# An antibody Fv against bacterial ribosomal protein bS20

The surface this antibody covers is mostly helical, a patch of nonpolar side chains bordered by lysines and arginines. It belongs to bS20, a protein of the bacterial small ribosomal subunit. All structures and outcomes here are computed predictions, with no assay behind them.

Target sequence: MPNIKSAKKRMQLSRDAQARNRAVRSRIRTAIKQVRTAEDLETAEARHRTAVALLDRAARRRLFHPNKVARAKSQLQTFMNEMRASA

Starting design: VH: EVQLVQSGAEVKKPGSSVKVSCKASGGTLDNYDISWVRQAPGQGLEWMGVIYVLWSVPNYAQKFQGRVTITADESTSTAYMELSSLRSEDTAVYYCARKEYDDDRSQAFDYWGQGTLVTVSS VL: NFMLTQPHSVSESPGKTVTISCTRSSGSMSKYGVQWYQQRPGSAPTTVIYDGSNRASGVPDRFSGSIDSSSNSASLTISGLKTEDEADYYCQSREGSPWIVVFGGGTKLTVL

Backbone model:
């Protein structure tokens, strides 16, 4: 019956999506940590670009609520502004 | 008006663990970094670590690395600090404190919890 | 990590002026900034000064802060001392990023 094959296929696609979302979340968390633990401005700026790119990609793919991505970008920018002021 | 309300005092035996909670009321927790700061009797303030709540990204002072775990639950607006392998010198008042993201140039902790006394005795 | 060194105690009479110092062992105080907190017995700390010289909301004008780059130090100055100013005072700064926070050892202010 096509319905049985369809249900199995949908279940597998759901599991694959969950795994991808966890991996994306983990990569974003790591990128954010890398910015926040940078020891100098040049390193922080490079890591910031990476984190923003990952956040923007996740937003375009609608993997997270747009407000959560926007807030993260705003908070990272505040962090960078503080670091630039002290450099 | 935002308040940080911490869990009650605890008495612990050496070698055990303690988990202190810090709940935001009147606002959301995920707009802030939450730091944990302790103060032993008659002693100064000691920073233990921080969590970036929105994405649950912690960082720890080197002294506590390996013994402290800082977590947050956005849905309940609560941060947690767990300290393991307790010793008598861990007897202290434990504070949660937050840094507001609305102030671009400030590293100040603008709100503090009431403190939680943890006593470690044999 | 760096250290912030404060005198253990200072004392002065009501109406006079006191200065509490905070010296940073490595890295630039002026680059990383300094905060000052007041703590009364049995209470959590409260912010007095942030970013070197800015008073927190509700803090009287008689509290002021400064940074001296040449000595890599900060100062909290309290003029017109009142008995209510009797408290412990802590300076605080950071390293390279806001992930690392260090407090000074604290200064007990006695108003005699």
């Amino acid at each position: 019956m096509p319905n049985i094959k369809s249900a199995k296929k949908r279940m597998q696609l759901s599991r694959d999506a969950q795994a991808r979302n966890r991996a994306v979340r983990s990569r974003i968390r790591t990128a954010i940590k890398q910015v926040r633990t940078a020891e100098d401005l040049e390193t922080a700026e490079a890591r910031h670009r990476t984190a923003v790119a990952l956040l923007d990609r996740a937003a375009r793919r609608r993997l997270f609520h747009p407000n959560k991505v926007a807030r993260a970008k705003s908070q990272l920018q505040t962090f960078m502004n503080e670091m630039r002021a002290s450099a | 008006e935002v308040q940080l309300v911490q869990s009650g005092a605890e008495v612990k035996k050496p070698g055990s663990s303690v988990k202190v909670s810090c709940k935001a009321s009147g606002g959301t927790l995920d707009n802030y970094d939450i730091s944990w700061v302790r103060q032993a009797p008659g002693q100064g303030l000691e920073w233990m670590g921080v969590i970036y709540v929105l994405w649950s990204v912690p960082n720890y002072a080197q002294k506590f690395q390996g013994r402290v775990t800082i977590t947050a639950d956005e849905s309940t607006s609560t941060a947690y600090m767990e300290l393991s392998s307790l010793r008598s010198e861990d007897t202290a008042v434990y504070y949660c404190a937050r840094k507001e993201y609305d102030d671009d140039r400030s590293q100040a902790f603008d709100y503090w919890g009431q403190g939680t006394l943890v006593t470690v005795s044999s | 990590n760096f250290m912030l060194t404060q005198p253990h105690s200072v004392s002065e009479s009501p109406g006079k002026t006191v200065t509490i110092s905070c010296t940073r062992s490595s890295g630039s105080m002026s680059k990383y900034g300094v905060q000052w907190y007041q703590q009364r017995p049995g209470s959590a700390p409260t912010t007095v000064i942030y970013d070197g010289s800015n008073r927190a909301s509700g803090v009287p004008d008689r509290f002021s802060g400064s940074i001296d780059s040449s000595s890599n130090s900060a100062s909290l100055t309290i003029s017109g001392l009142k008995t209510e100013d009797e408290a412990d005072y802590y300076c605080q700064s950071r390293e390279g990023s806001p992930w690392i926070v260090v407090f000074g050892g604290g200064t007990k202010l006695t108003v005699l």

Binder residues carry the prefix H: for the heavy chain or L: for the light chain, and unprefixed residues belong to the target. Numbering is sequential along each chain.

In the starting model, CDR-H2 sets H:W55 among I28, I32, L55 and F64, while H:D30 and H:D33 of CDR-H1 form salt bridges with R71 and R36. CDR-H3 and the light chain reach toward F79, E82 and S86. Each trial alters the parent sequence, meaning the best design so far, and is compared with it.

## Trial 1: D to Q at H:33, Y to Q at H:101, W to Y at L:99

Upon these substitutions, the complex is predicted to form less readily. All three original residues meet R36: H:D33 by a salt bridge, H:Y101 by a hydrogen bond and L:W99 by packing. Their joint replacement may loosen the hold on that arginine, but the variant cannot be placed reliably on the target.

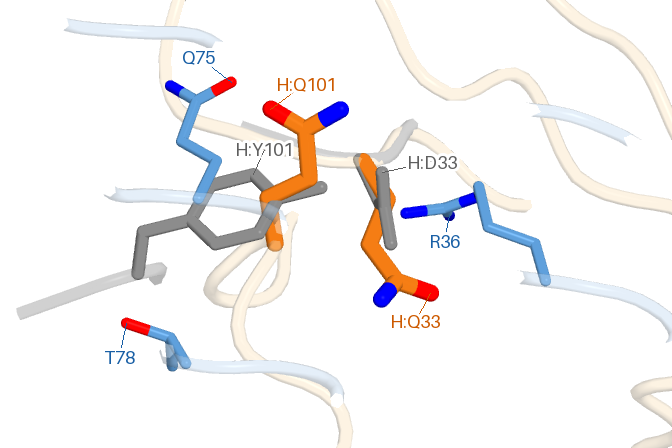
Y to Q at H:101 and D to Q at H:33 are overlaid on the parent pose near R36, Q75 and T78, with old side chains gray, new ones orange and target residues blue. Only one of the repeated predictions is pictured each time, with dashes for its possible hydrogen bonds; some don't hold up in repeat predictions, and the text doesn't count them.

## Trial 2: D to G at H:33

Once D to G at position H:33 is made, the predicted interaction is undermined. Glycine has no side chain to pair with R36. Although the new pose is uncertain, the lost charge pair is a likely cause.

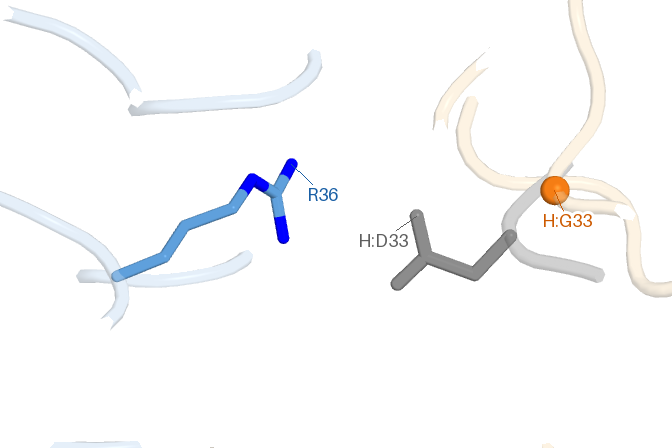
D to G at H:33 is shown with R36.

## Trial 3: K to L at L:31, G to F at L:96, W to D at L:99

Applied to the parent sequence, this set strongly disfavors predicted binding. Originally, L:K31 rests against S86, L:G96 grazes A38, E39 and M83, and L:W99 covers R36, T37 and F79. No dependable pose emerges, so crowding by phenylalanine and loss of the broad indole surface remain only possible explanations.

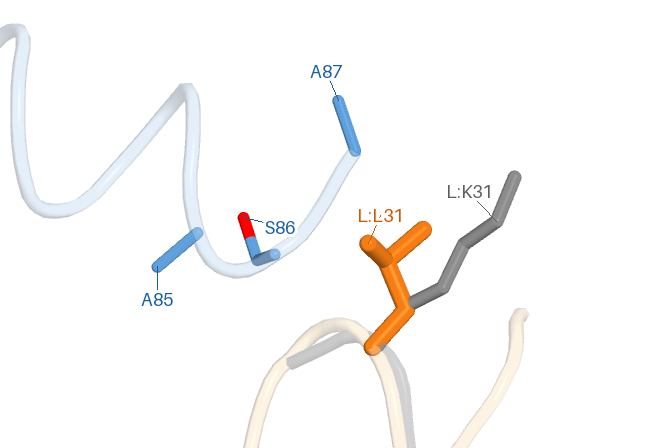
K to L at L:31 is overlaid on the parent pose near A85, S86 and A87.

## Trial 4: D to P at H:33, Y to V at H:101, S to K at L:97

This variant's engagement with the target is expected to fade. Proline and valine cannot reproduce the polar side-chain bonds to R36, and lysine replaces a serine that bonds to the same arginine's backbone. The new contacts are unresolved, and no single substitution can be blamed.

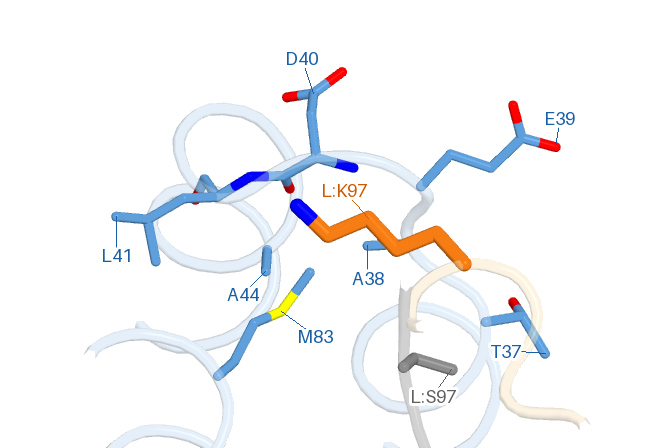
S to K at L:97 is overlaid on the parent pose near T37, A38, E39 and M83.

## Trial 5: D to M at H:30, R to Y at H:105, G to A at L:96

Upon these changes, the modelled complex forms about as readily, and the parent sequence is kept. The binder, however, sits differently. H:M30 gives up the aspartate's bonds to R71 and Q75 and only brushes R57. H:Y105 lies against K9, whereas the arginine grazed E82, and L:A96 skims D16. A tie in another pose says little about which original contacts are dispensable.

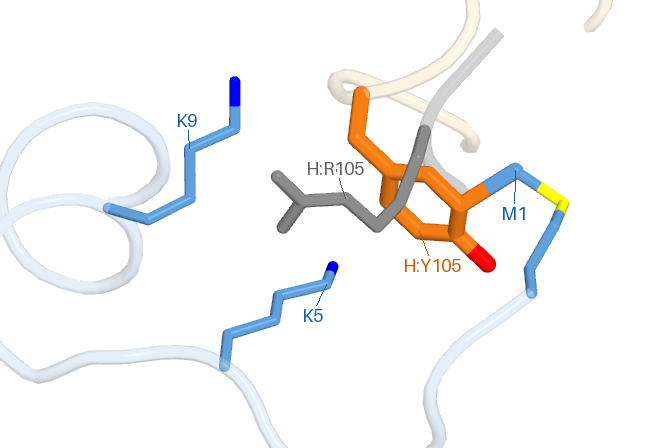
R to Y at H:105 is shown near M1, K5 and K9, with the old binder laid onto the new pose.

## Trial 6: A to G at H:108

With A to G at position H:108, the computed interaction weakens. This alanine has no lasting target contact and the variant has no settled pose, so contacts do not explain the result. Glycine may make CDR-H3 more flexible.

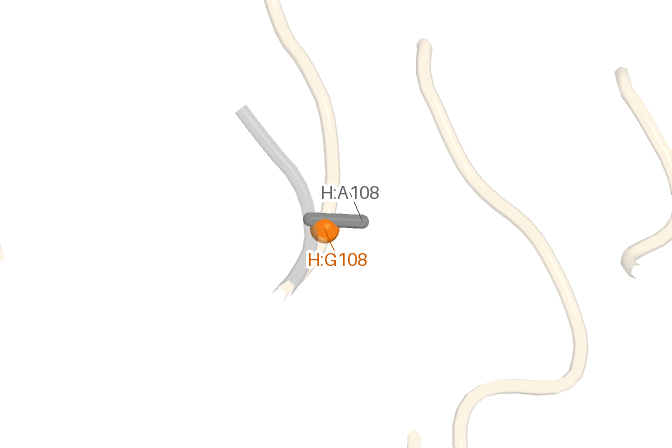
A to G at H:108 is overlaid on the parent pose, with no target residue close enough to draw.

## Trial 7: L to R at H:54

Applied to the parent sequence, L to R at position H:54 disfavors predicted binding. This CDR-H2 leucine nestles against K68, R71 and A72. Arginine would bring positive charge beside two basic residues, which suggests repulsion, though its placement is uncertain.

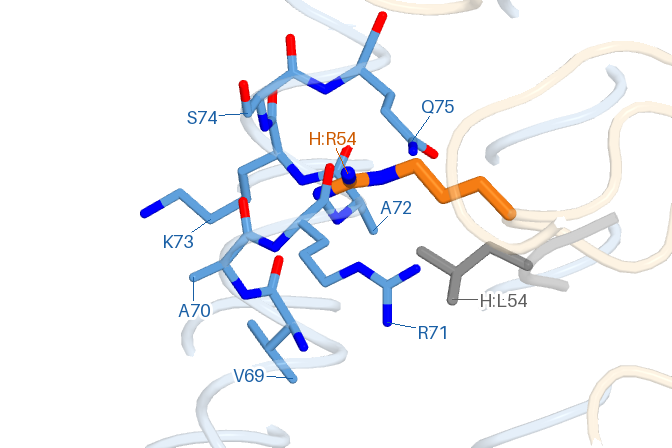
L to R at H:54 is overlaid on the parent pose near R71, A72 and Q75.

## Trial 8: K to G at H:99, D to L at H:103, S to K at L:97

Engagement is expected to diminish in this variant. It removes the salt bridge from H:K99 to E82, an aspartate that lightly touches E82, and the serine that bonds to the backbone of R36. Lost polar contacts may matter, but no reliable pose shows what replaces them.

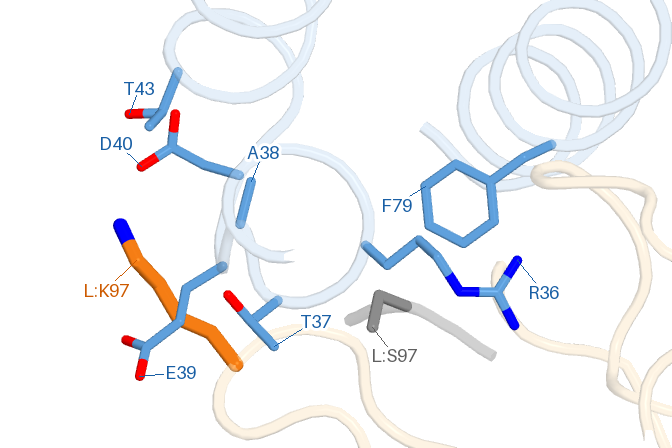
S to K at L:97 is overlaid on the parent pose near R36, T37 and F79.

## Trial 9: L to K at H:54

Upon L to K at position H:54, the complex is predicted to form less readily. Like arginine, lysine leaves the pose undetermined. Their agreement supports the inference that a cation is poorly suited to the leucine's place beside K68 and R71.

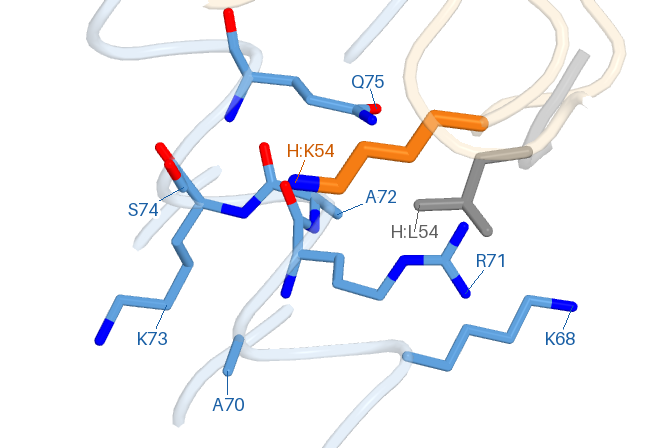
L to K at H:54 is overlaid on the parent pose near K68, R71 and A72.

## Trial 10: D to Y at H:33, L to D at H:54, W to E at L:99

Once these substitutions are made, the modelled interaction is undermined. Acidic residues might seem apt beside K68, R71 and R36, but here they replace two packing side chains while tyrosine removes an existing salt bridge. The pose is unclear, and the added charge apparently fails to repay those losses.

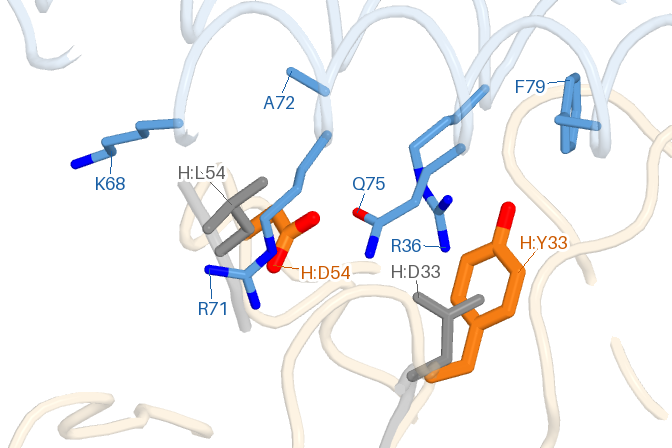
L to D at H:54 and D to Y at H:33 are overlaid on the parent pose near R36, K68 and R71.

## Trial 11: L to V at H:54, R to F at L:94, P to D at L:98

This combination strongly disfavors computed binding. Valine has less reach than leucine toward K68, R71 and A72, phenylalanine cannot keep the hydrogen bond to S86, and aspartate puts charge where proline lay against F79. Any of these could contribute, and there is no trustworthy pose to distinguish them.

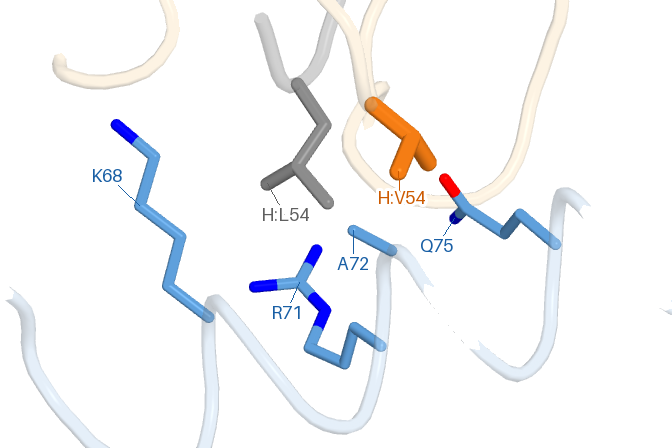
L to V at H:54 is overlaid on the parent pose near K68, R71, A72 and Q75.

## Trial 12: L to Y at H:54

With L to Y at position H:54, engagement is expected to fade sharply. Tyrosine is neutral, so charge alone cannot explain this position's sensitivity. Its placement is unresolved, but the rigid ring may be too bulky for the space that leucine fills against K68, R71 and A72.

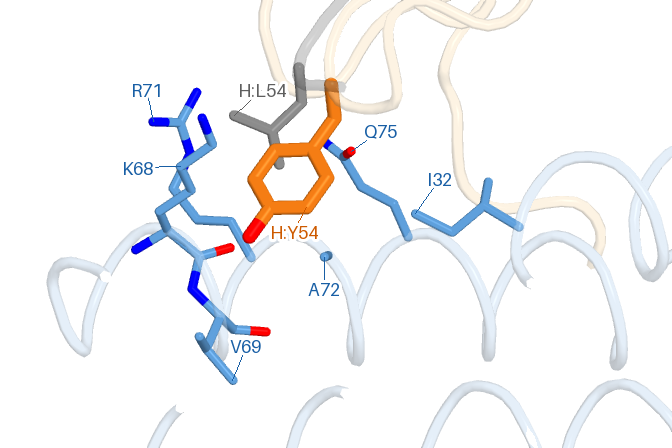
L to Y at H:54 is overlaid on the parent pose near I32, K68, R71 and A72.

## Trial 13: D to T at H:33, Y to F at H:52, W to M at H:55

Upon these substitutions, the modelled complex forms less readily. They remove the charge that pairs with R36, the hydroxyl of a tyrosine bonded to Q75, and the large ring that spans the nonpolar patch. The variant has no well-defined pose, and the three effects cannot be separated.

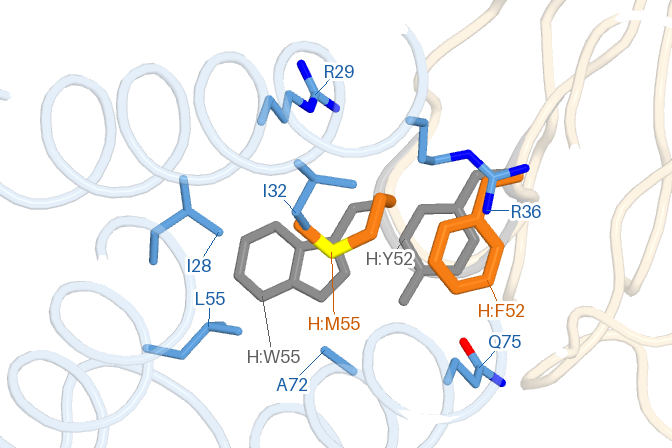
W to M at H:55 and Y to F at H:52 are overlaid on the parent pose near I28, I32, L55 and Q75.

## Trial 14: W to F at H:55, D to R at H:104, P to G at L:98

Once these substitutions are made, the predicted interaction is greatly strengthened, and all three pass into the new parent sequence. H:F55 keeps the packing against I28, I32, L55, F64, K68 and A72 but gives up R25 and R29. Neither H:R104 nor L:G98 holds a steady contact, whereas the aspartate skimmed T78, N81 and E82 and the proline met F79.

Elsewhere, H:P58 gains a backbone hydrogen bond to K33, H:K99 loses its salt bridge to E82, and H:Y101 loses its bond to R36 and its packing against Q75. These contacts do not account for so large a gain. Relief of repulsion near E82 or a freer CDR-L3 backbone might contribute.

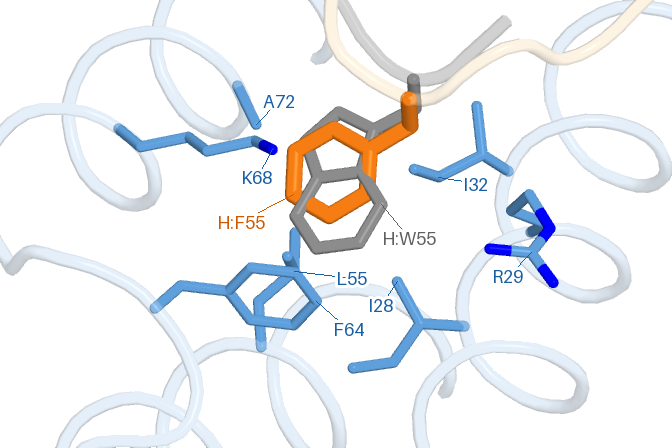
W to F at H:55 is shown among I28, I32, L55, F64, K68 and A72.

## Trial 15: D to T at H:33

Applied to the new parent sequence, D to T at position H:33 strongly disfavors predicted binding, so the aspartate stays. The salt bridge to R36 disappears, and threonine finds no stable partner. H:Y101 regains its hydrogen bond to R36 and lies against both R36 and Q75, yet these neutral contacts apparently cannot replace the charge pair.

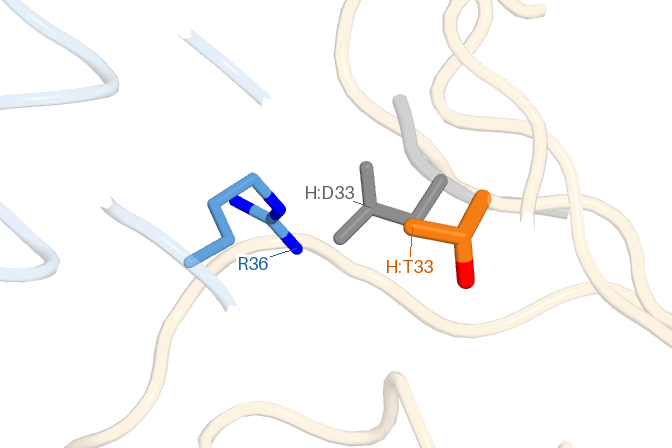
D to T at H:33 is shown with R36.

## Trial 16: F to W at H:55

With F to W at position H:55, engagement is expected to intensify, and the substitution is kept. Tryptophan retains all of phenylalanine's packing partners, reaches R25, makes a backbone hydrogen bond to R29 and bonds to the backbone of K68. Its larger ring and indole NH plausibly explain the advantage.

Nearby, H:N31 now rests on R71 and H:S56 gains a backbone bond to R29. H:Y52 loses its packing against R36 and its bond to Q75, and H:L54 leaves A72. Since restoring tryptophan helps, the gain in trial 14 appears to come from one or both of the other substitutions.

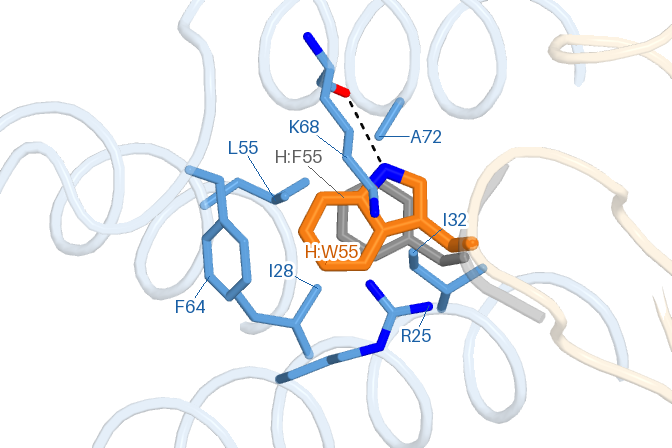
F to W at H:55 is shown among R25, I28, I32, L55, F64, K68 and A72.

## What the target wants from a binder

The best design comes from trial 16 and is predicted to bind far better than the start. It differs only by D to R at position H:104 and P to G at position L:98.

Final design: VH: EVQLVQSGAEVKKPGSSVKVSCKASGGTLDNYDISWVRQAPGQGLEWMGVIYVLWSVPNYAQKFQGRVTITADESTSTAYMELSSLRSEDTAVYYCARKEYDDRRSQAFDYWGQGTLVTVSS VL: NFMLTQPHSVSESPGKTVTISCTRSSGSMSKYGVQWYQQRPGSAPTTVIYDGSNRASGVPDRFSGSIDSSSNSASLTISGLKTEDEADYYCQSREGSGWIVVFGGGTKLTVL

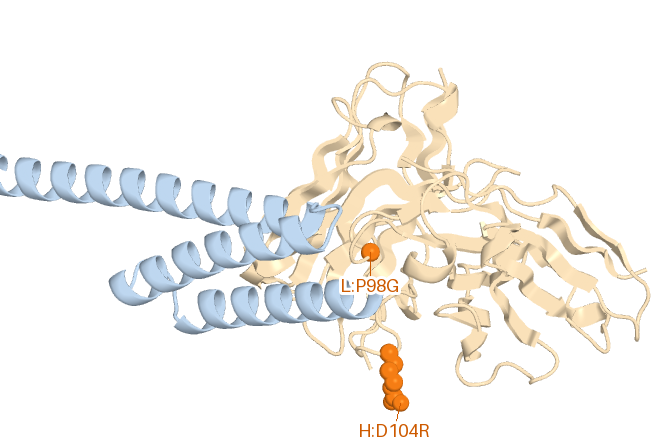
The whole final complex is shown with the target pale blue, the binder pale orange and side chains that differ from the start as orange spheres.

The predictions favor an interface carried by a carboxylate at H:33 to pair with R36, a medium-sized nonpolar leucine at H:54 against K68 and R71, and tryptophan at H:55 on the nonpolar patch. Around these, H:D30 and framework residue H:E74 form salt bridges with R71 and K68, and L:W99 covers K33, R36 and T37, though none of these three is tested alone. Without steady contacts of their own, alanine is preferred to glycine at H:108, and H:R104 and L:G98 are favored as a pair.

The predictions argue against removing the charge at H:33, placing a cation or a bulky ring at H:54, and shrinking the aromatic side chain at H:55.